User: The target is the AMIN-like domain-containing protein from Mycolicibacterium.

Target sequence: MAVARQGDHDSAVLTFTGTAVPGWTAQYVTTPLQNGTGQVLALPGQSVLEVLVLETPSPFSSPAGYTGPPVVFDQATPQINTVQFSAQGAGITQVFVTVNGNQPAFDVTALTNPTRIVIDVAD

Starting minibinder: RRRFRLDGEFFTLEIDRPDPDEPDKFVLTINGTEVSIGHSGKVSFERALYHAFRRVFQDEEGRELSDEEREELEEEAREFIEEHYDEIVSSN

This is the structural model for those sequences.
């Protein structure tokens, strides 16, 4: 996972192994629940964007899962506070993008080679 | 942009038809909550829709779904996709 300022907006990038373009969902949530455990997470920021990456074809396509730090941030991103890995299982990767503002506009783009989910948040 | 509206057993769902330049991205309104989704086919859309329903329900309830509730939402997503997928993805 990476986070960076992109000139006029902040971006979070999730990078995956494999060649398929995954499905995804993104929505602001008021009660961030960790998949599997059902725990309510205590997350920073005024708003929390839940991003699910729906990996097809298999939950085994990346059994090692995410190997980087579970929380990443950048001092130069005024809107994105943290990007937090929450859970991976059943072919779903759950990530929370914590945001300093009140539900600012966002855009999600799926890219290939390598497979990436890019979350752009307006400031 | 044509809005598509469907009232389901658990949800009122509105879908904005996609921008022709971004045919794989949709914005849904589920019980008044906006959810963006991306998909790469009928099965991918069904999964995304189920998880959108699941998340809206869980946020309203403040808890995870029971196994029975999960099965009901999976059925509703499946029925919706079987009935409407071709209409939803048609760009016209």
């Amino acid at each position: 996972m990476a986070v960076a300022r992109q000139g006029d907006h902040d971006s979070a990038v999730l990078t995956f192994t494999g060649t398929a373009v995954p499905g995804w969902t993104a929505q602001y949530v008021t009660t961030p629940l960790q998949n599997g455990t059902g725990q309510v997470l205590a997350l920073p920021g005024q708003s929390v964007l839940e991003v699910l990456v729906l990996e097809t074809p298999s939950p085994f396509s990346s059994p090692a899962g995410y190997t980087g730090p579970p929380v990443v941030f950048d001092q130069a991103t005024p809107q994105i506070n943290t990007v937090q890995f929450s859970a991976q299982g059943a072919g779903i990767t759950q990530v929370f993008v914590t945001v300093n503002g009140n539900q600012p506009a966002f855009d999600v783009t799926a890219l290939t080679n390598p497979t990436r989910i890019v979350i752009d948040v307006a400031d | 942009r044509r809005r598509f509206r469907l009232d389901g057993e658990f949800f009122t769902l509105e879908i904005d038809r996609p921008d022709p330049d971004e045919p794989d991205k949709f914005v849904l309104t589920i019980n008044g909550t906006e959810v963006s989704i991306g998909h790469s086919g009928k099965v991918s859309f069904e999964r995304a829709l189920y998880h959108a329903f699941r998340r809206v329900f869980q946020d309203e309830e403040g808890r995870e779904l029971s196994d029975e509730e999960r099965e009901e939402l999976e059925e509703e997503a499946r029925e919706f996709i079987e009935e409407h997928y071709d209409e939803i993805v048609s760009s016209n």

All structures and binding effects here are computed from modelled interfaces, not measured.

How does A48L affect complex formation? Binder Ala48, in the first helix, grazes target Trp24, Thr25 and Leu54.

Advisor: Complex formation is predicted to be favoured. Leucine packs against all three and target Gly23, probably filling space that alanine leaves empty. This mutant becomes the parent sequence.

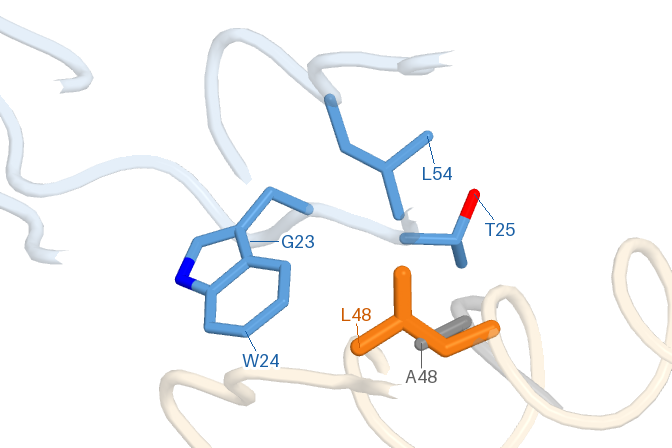
A48L beside target Gly23, Trp24, Thr25 and Leu54, with the old side chain gray, the new one orange and target residues blue. Dashes in these pictures mark polar contacts in a single prediction; the text goes by what most predictions agree on, which may be fewer bonds.

User: Is K25R with R55F and Q58N beneficial, detrimental or neutral? Lys25 contacts target Trp24, Asp107 and Val108. Arg55 contacts Gln27, Asn35 and Glu50, while Gln58 brushes Leu33.

Advisor: Strongly detrimental, by prediction. No reliable bound arrangement emerges, so the cause is unclear. The parent sequence stays.

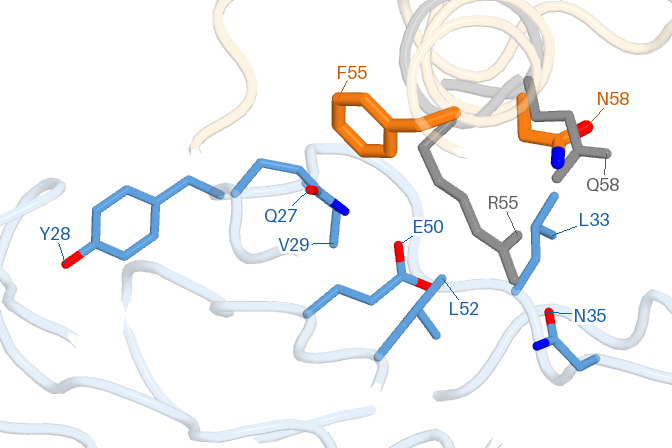
R55F and Q58N near target Gln27, Leu33, Asn35 and Glu50.

User: Do S36D, R47T and E64L leave affinity intact? Ser36 lies against target Trp24 and Phe106, Arg47 skims Leu54, and Glu64 hydrogen-bonds to Gly38's backbone.

Advisor: No, predicted affinity drops sharply. Asp36 keeps serine's contacts, but a charge may sit poorly against aromatic rings. Leu64 has no stable partner, and binder Asp59 loses its hold on target Val29 and Thr30.

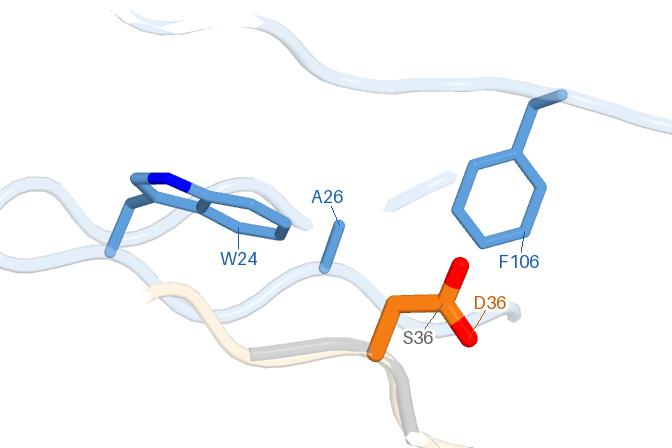
S36D beside target Trp24, Ala26 and Phe106.

User: What do H51Q, R55I and E64L do to complex formation? His51 rests on target Leu52 and Ile92, Arg55 forms a salt bridge with Glu50, and Glu64 bonds to Gly38.

Advisor: The complex is predicted to be favoured. Gln51 keeps the Leu52 contact, Ile55 meets Gln27 and Leu52, and Leu64 lies against Gly36 and Gly38. Nonpolar packing may outweigh the lost polar bonds, though no substitution is isolated. All three enter the parent sequence.

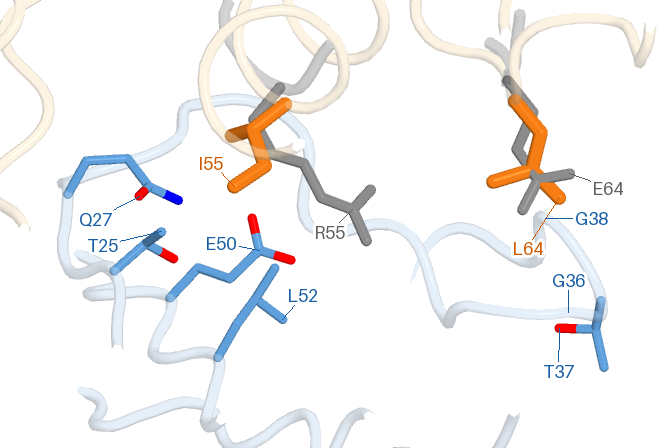
R55I and E64L near target Gln27, Gly36, Gly38, Glu50 and Leu52.

User: Which label fits S36L? Besides touching target Trp24 and Phe106, Ser36 pairs backbone to backbone with Ala26.

Advisor: Detrimental, with a large predicted loss. Leucine also reaches Asp107 and Val108, but binder Asp59 loses its hydrogen bonds to target Thr30 and Thr31. In this background, the extra bulk may shift the binder.

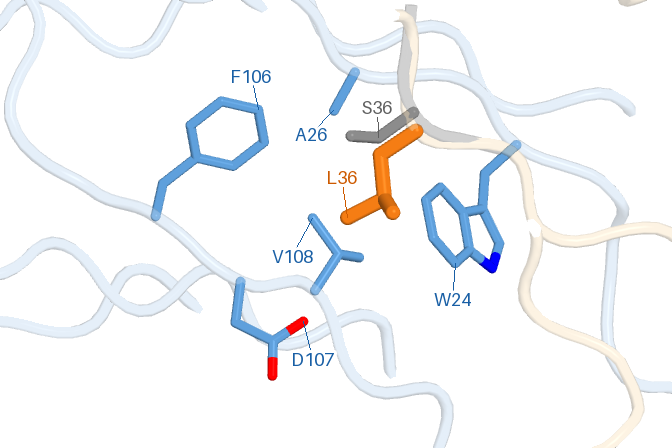
S36L beside target Trp24, Phe106, Asp107 and Val108.

User: Does affinity survive G62W? Gly62, in a loop, only grazes target Thr31 and Leu33.

Advisor: No, predicted affinity drops. Tryptophan finds no lasting contact. Binder Arg47 gains packing on target Leu54, but Asp59 lets go of Val29 and Thr30, perhaps because the loop needs glycine's flexibility.

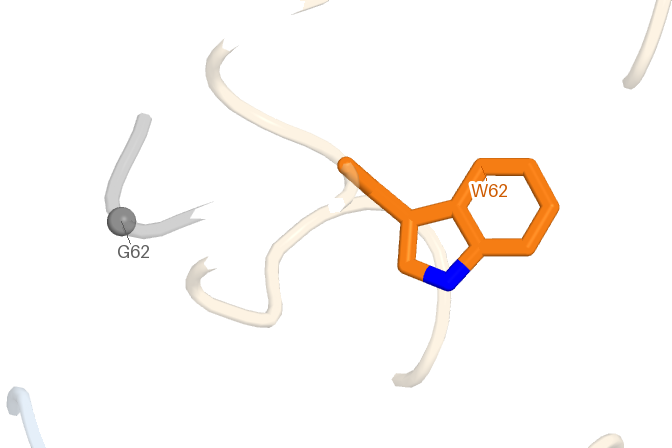
G62W, with the old binder laid onto the new pose.

User: How does the complex fare with S40A, L48R and I55Q? Ser40 brushes target Val21, Leu48 packs against Gly23, Trp24 and Leu54, and Ile55 against Gln27 and Leu52.

Advisor: It is predicted to be strongly disfavoured. Arg48 forms a salt bridge with target Glu55 but leaves Trp24, Gln55 hydrogen-bonds to Thr25 and Glu50, and Ala40 makes no steady contact. The polar bonds probably fail to repay the lost hydrophobic burial.

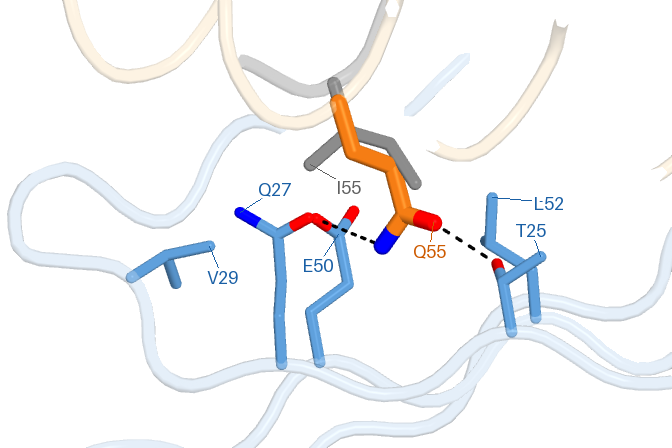
I55Q among target Thr25, Gln27, Glu50 and Leu52.

User: How would you label S40F, at that same serine near target Val21?

Advisor: Strongly detrimental in the prediction. The ring merely skims target Gly23, while binder Ile55 loses Leu52 and Asp59 loses contacts with Val29 and Thr30. Bulk here may displace the helix.

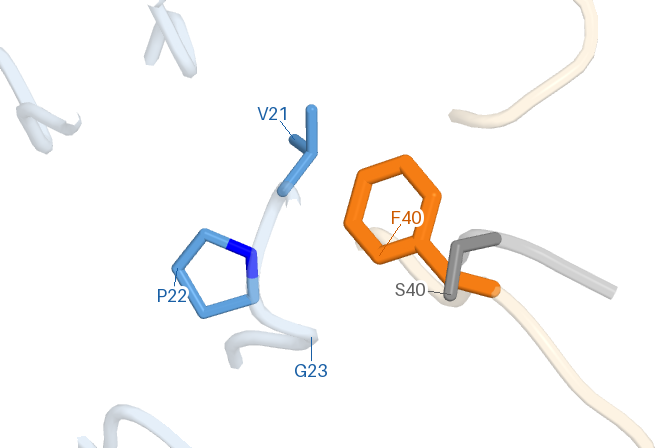
S40F near target Val21, Pro22 and Gly23.

User: Is affinity preserved with E34K, S44A and R54V? The old residues lightly touch target Gln27, Gly23, and Asn35 with Leu52, respectively.

Advisor: No, it is predicted to fall. Lys34 still grazes Gln27, while Ala44 and Val54 lose contact. Such faint changes do not explain the result.

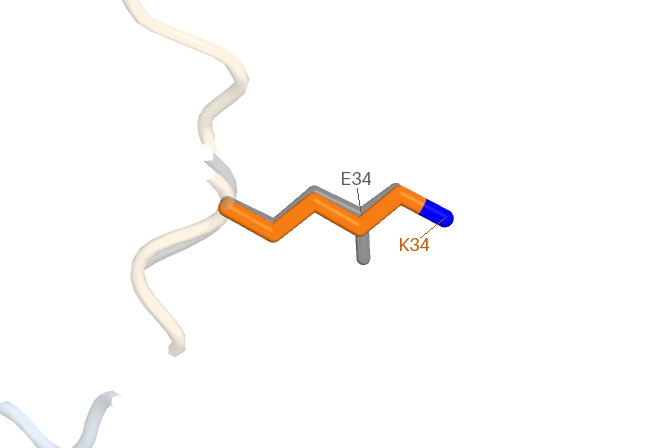
E34K, with no target residue close enough to draw.

User: Predict complex formation for S36L, S44E, L65A and E79R together. Ser36 touches target Trp24, Ala26 and Phe106, and Ser44 brushes Gly23. Leu65 and Glu79 have no steady partners.

Advisor: Complex formation is predicted to be favoured. Leu36 adds Asp107 packing and a backbone hydrogen bond to Thr25, Glu44 bonds to Gly23's backbone, and Ala65 and Arg79 stay off the interface. Binder Arg54 gains a bond to target Asn35, and Ile55 reaches Glu50. Since S36L alone fares badly, its companions apparently matter, perhaps with Glu44 steadying the helix. The parent sequence takes all four.

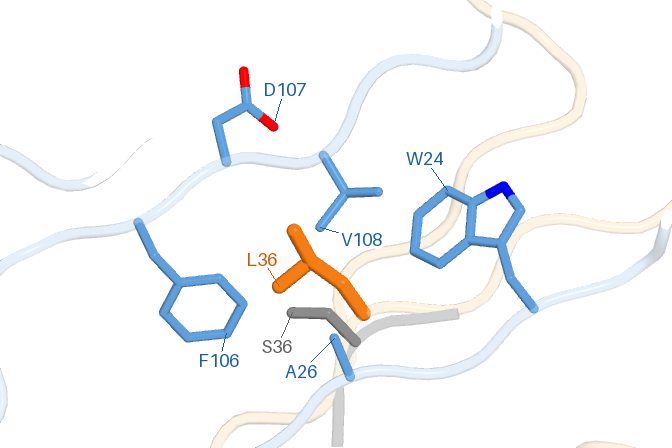
S36L beside target Trp24, Ala26, Phe106 and Asp107.

User: Which label suits E44F, R47Q, L48Q and L64F? Glu44 bonds to target Gly23, Arg47 now pairs with Glu55, Leu48 covers Gly23 through Thr25 plus Leu54, and Leu64 touches Gly38.

Advisor: Predicted to be very detrimental. Phe44 moves onto Leu54 and Glu55, Gln47 loses the salt bridge, and Phe64 detaches. Gln48 bonds to Trp24's backbone but packs less. Any of these losses could contribute.

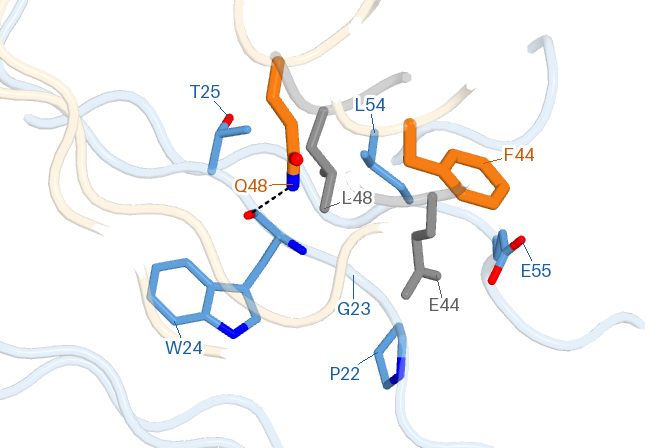
L48Q and E44F near target Gly23, Trp24, Leu54 and Glu55.

User: Does affinity hold with K25M, G38V, R47I and D59Y? Lys25 and Arg47 pair with target Asp107 and Glu55. Binder Gly38 bonds to Trp24's backbone, and Asp59 to Thr30 and Thr31.

Advisor: No, predicted affinity falls steeply, and no trustworthy pose is found. Removing several polar anchors at once is a plausible cause.

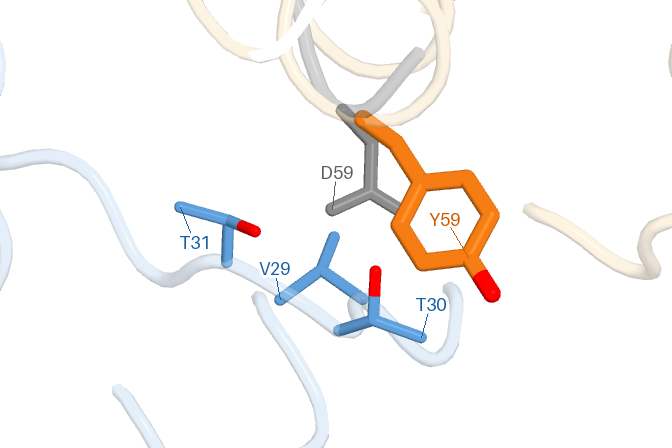
D59Y laid onto the earlier design's pose, near target Val29, Thr30 and Thr31.

User: What does R54Y do to the complex? Arg54 hydrogen-bonds to target Asn35.

Advisor: Formation is predicted to be disfavoured. Tyrosine finds no stable partner, although binder Leu64 gains target Leu33. A rigid ring probably cannot mimic arginine's flexible reach.

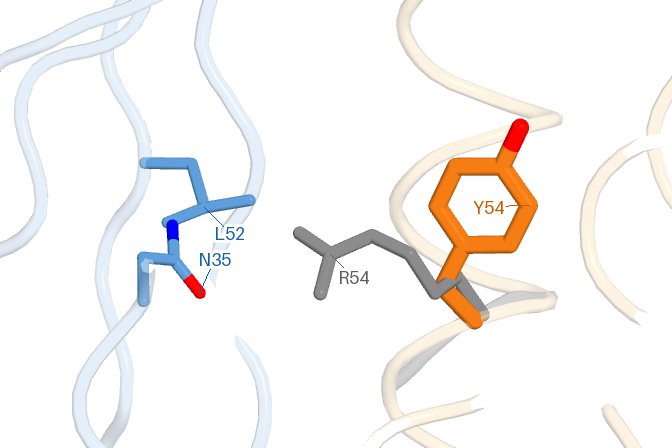
R54Y near target Asn35 and Leu52.

User: Is S90A beneficial, detrimental or neutral? Ser90, in the second helix, has no steady target contact.

Advisor: Predicted to be neutral. Alanine also stays off the interface, which likely explains it. The parent sequence keeps serine.

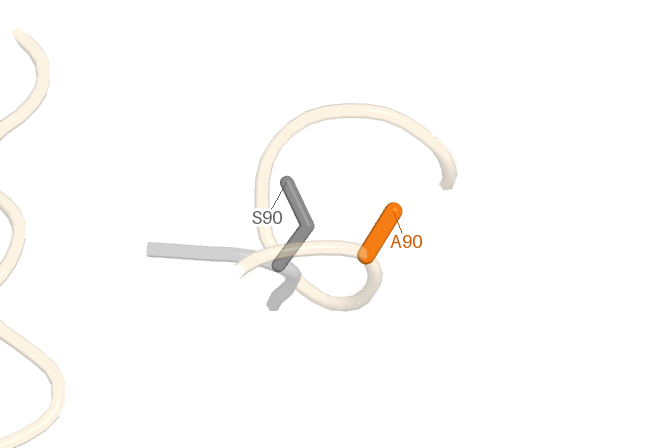
S90A, with no target residue close enough to draw.

User: Do R47I, S66T and Y85F leave affinity intact? Only Arg47 engages the target, at Leu54 and Glu55.

Advisor: No, a large drop is predicted. Ile47 keeps the Leu54 packing but cannot form the salt bridge. That is the likeliest cause, though Thr66 and Phe85, still without contacts, could affect the fold.

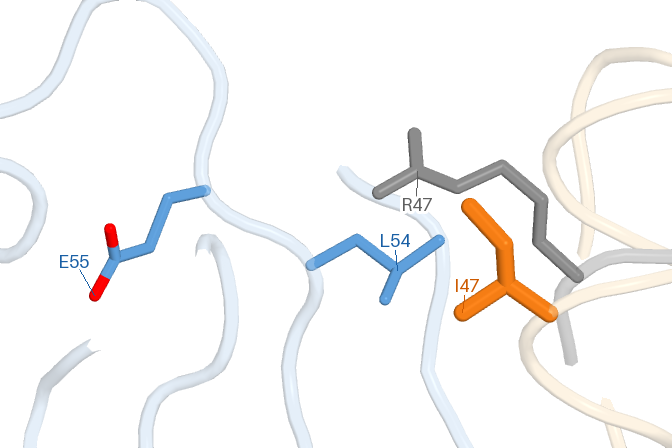
R47I beside target Leu54 and Glu55.

User: How do R47E, L48A, I55Q and D59N affect complex formation? The old residues hold target Glu55, the Trp24 patch, Leu52 and the Thr30 loop, respectively.

Advisor: It is predicted to be heavily disfavoured. Gln55 and Asn59 keep most contacts, but Ala48 gives up close packing and Glu47 loses the salt bridge, possibly repelling target Glu55. Binder Arg54 also releases Asn35.

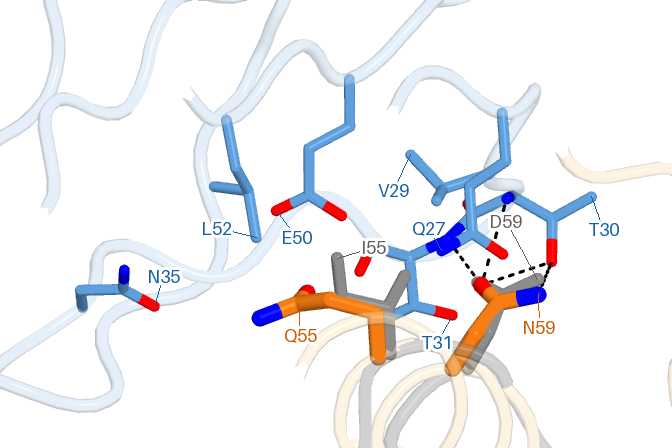
I55Q and D59N near target Gln27, Thr30, Thr31, Glu50 and Leu52.

User: Choose a label for G8T, E46R and E72R. None of the old residues steadily touches the target.

Advisor: Strongly detrimental, as modelled. The new residues make no contacts either, yet binder Gln51, Asp59 and Leu64 each lose one. The effect seems indirect, and the contacts do not reveal its origin.

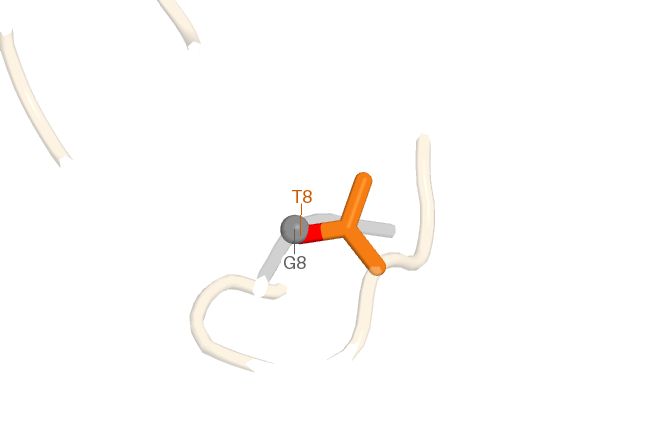
G8T, with the old binder laid onto the new pose.

User: Is affinity maintained with V35S, D59L and G62Y? Val35 rests on target Gln27, Asp59 grips Val29 through Thr31, and Gly62 grazes Thr31 and Leu33.

Advisor: No, predicted affinity drops greatly. Ser35 adds a hydrogen bond to Gln27, but Leu59 and Tyr62 make no lasting contact. Leucine's side chain cannot replace aspartate's hydrogen bonds, which probably contributes.

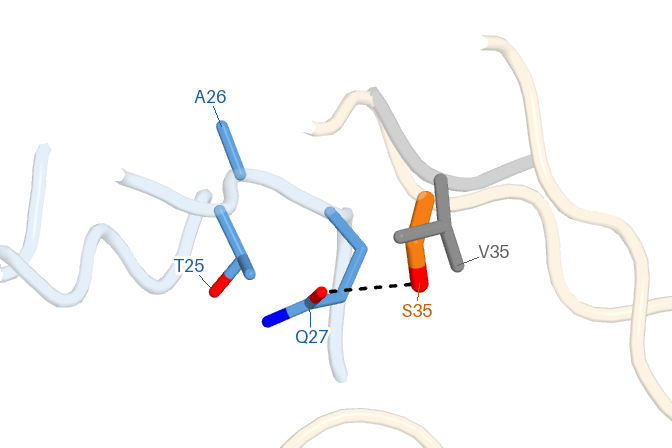
V35S beside target Thr25, Ala26 and Gln27.

User: Which design is best overall, and what does this target want?

Advisor: The best carries S36L, S44E, A48L, H51Q, R55I, E64L, L65A and E79R. It is predicted to bind far better than the start, with a confidently modelled interface.

Final sequence: RRRFRLDGEFFTLEIDRPDPDEPDKFVLTINGTEVLIGHSGKVEFERLLYQAFRIVFQDEEGRLASDEEREELEEEARRFIEEHYDEIVSSN

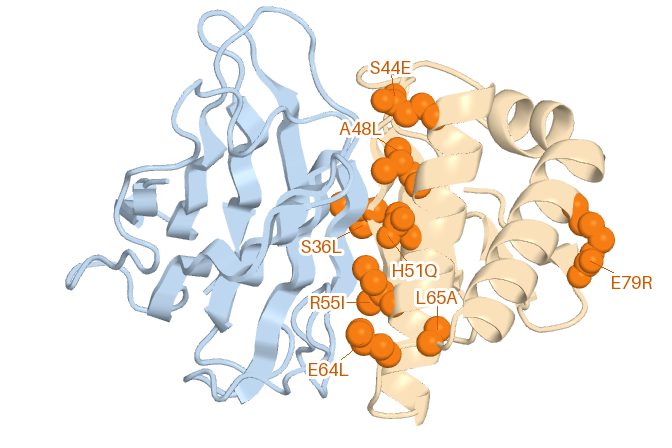
The final complex, with the target pale blue, the binder pale orange and changed side chains as orange spheres.

The predictions favour a binder strand pairing through positions 36 and 38 with the backbone of target Ala26 and Trp24, beside a helix offering aliphatic side chains. Leu48, against target Trp24 and Leu54, has the clearest support. Ile55 on target Gln27 and Leu52 succeeds as part of a group, and Leu36 depends on its background.

Polar anchors surround this core: binder Lys25 and Arg47 pair with target Asp107 and Glu55, Glu44 bonds to Gly23, Arg54 to Asn35, and Asp59 to Thr30 and Thr31. Most are changed only in combination, so their individual worth is uncertain.

The predictions discourage aromatic rings at binder positions 40, 54 and 62, polar replacements for Leu48 and Ile55, and changes that pull Asp59 away from the target's loop.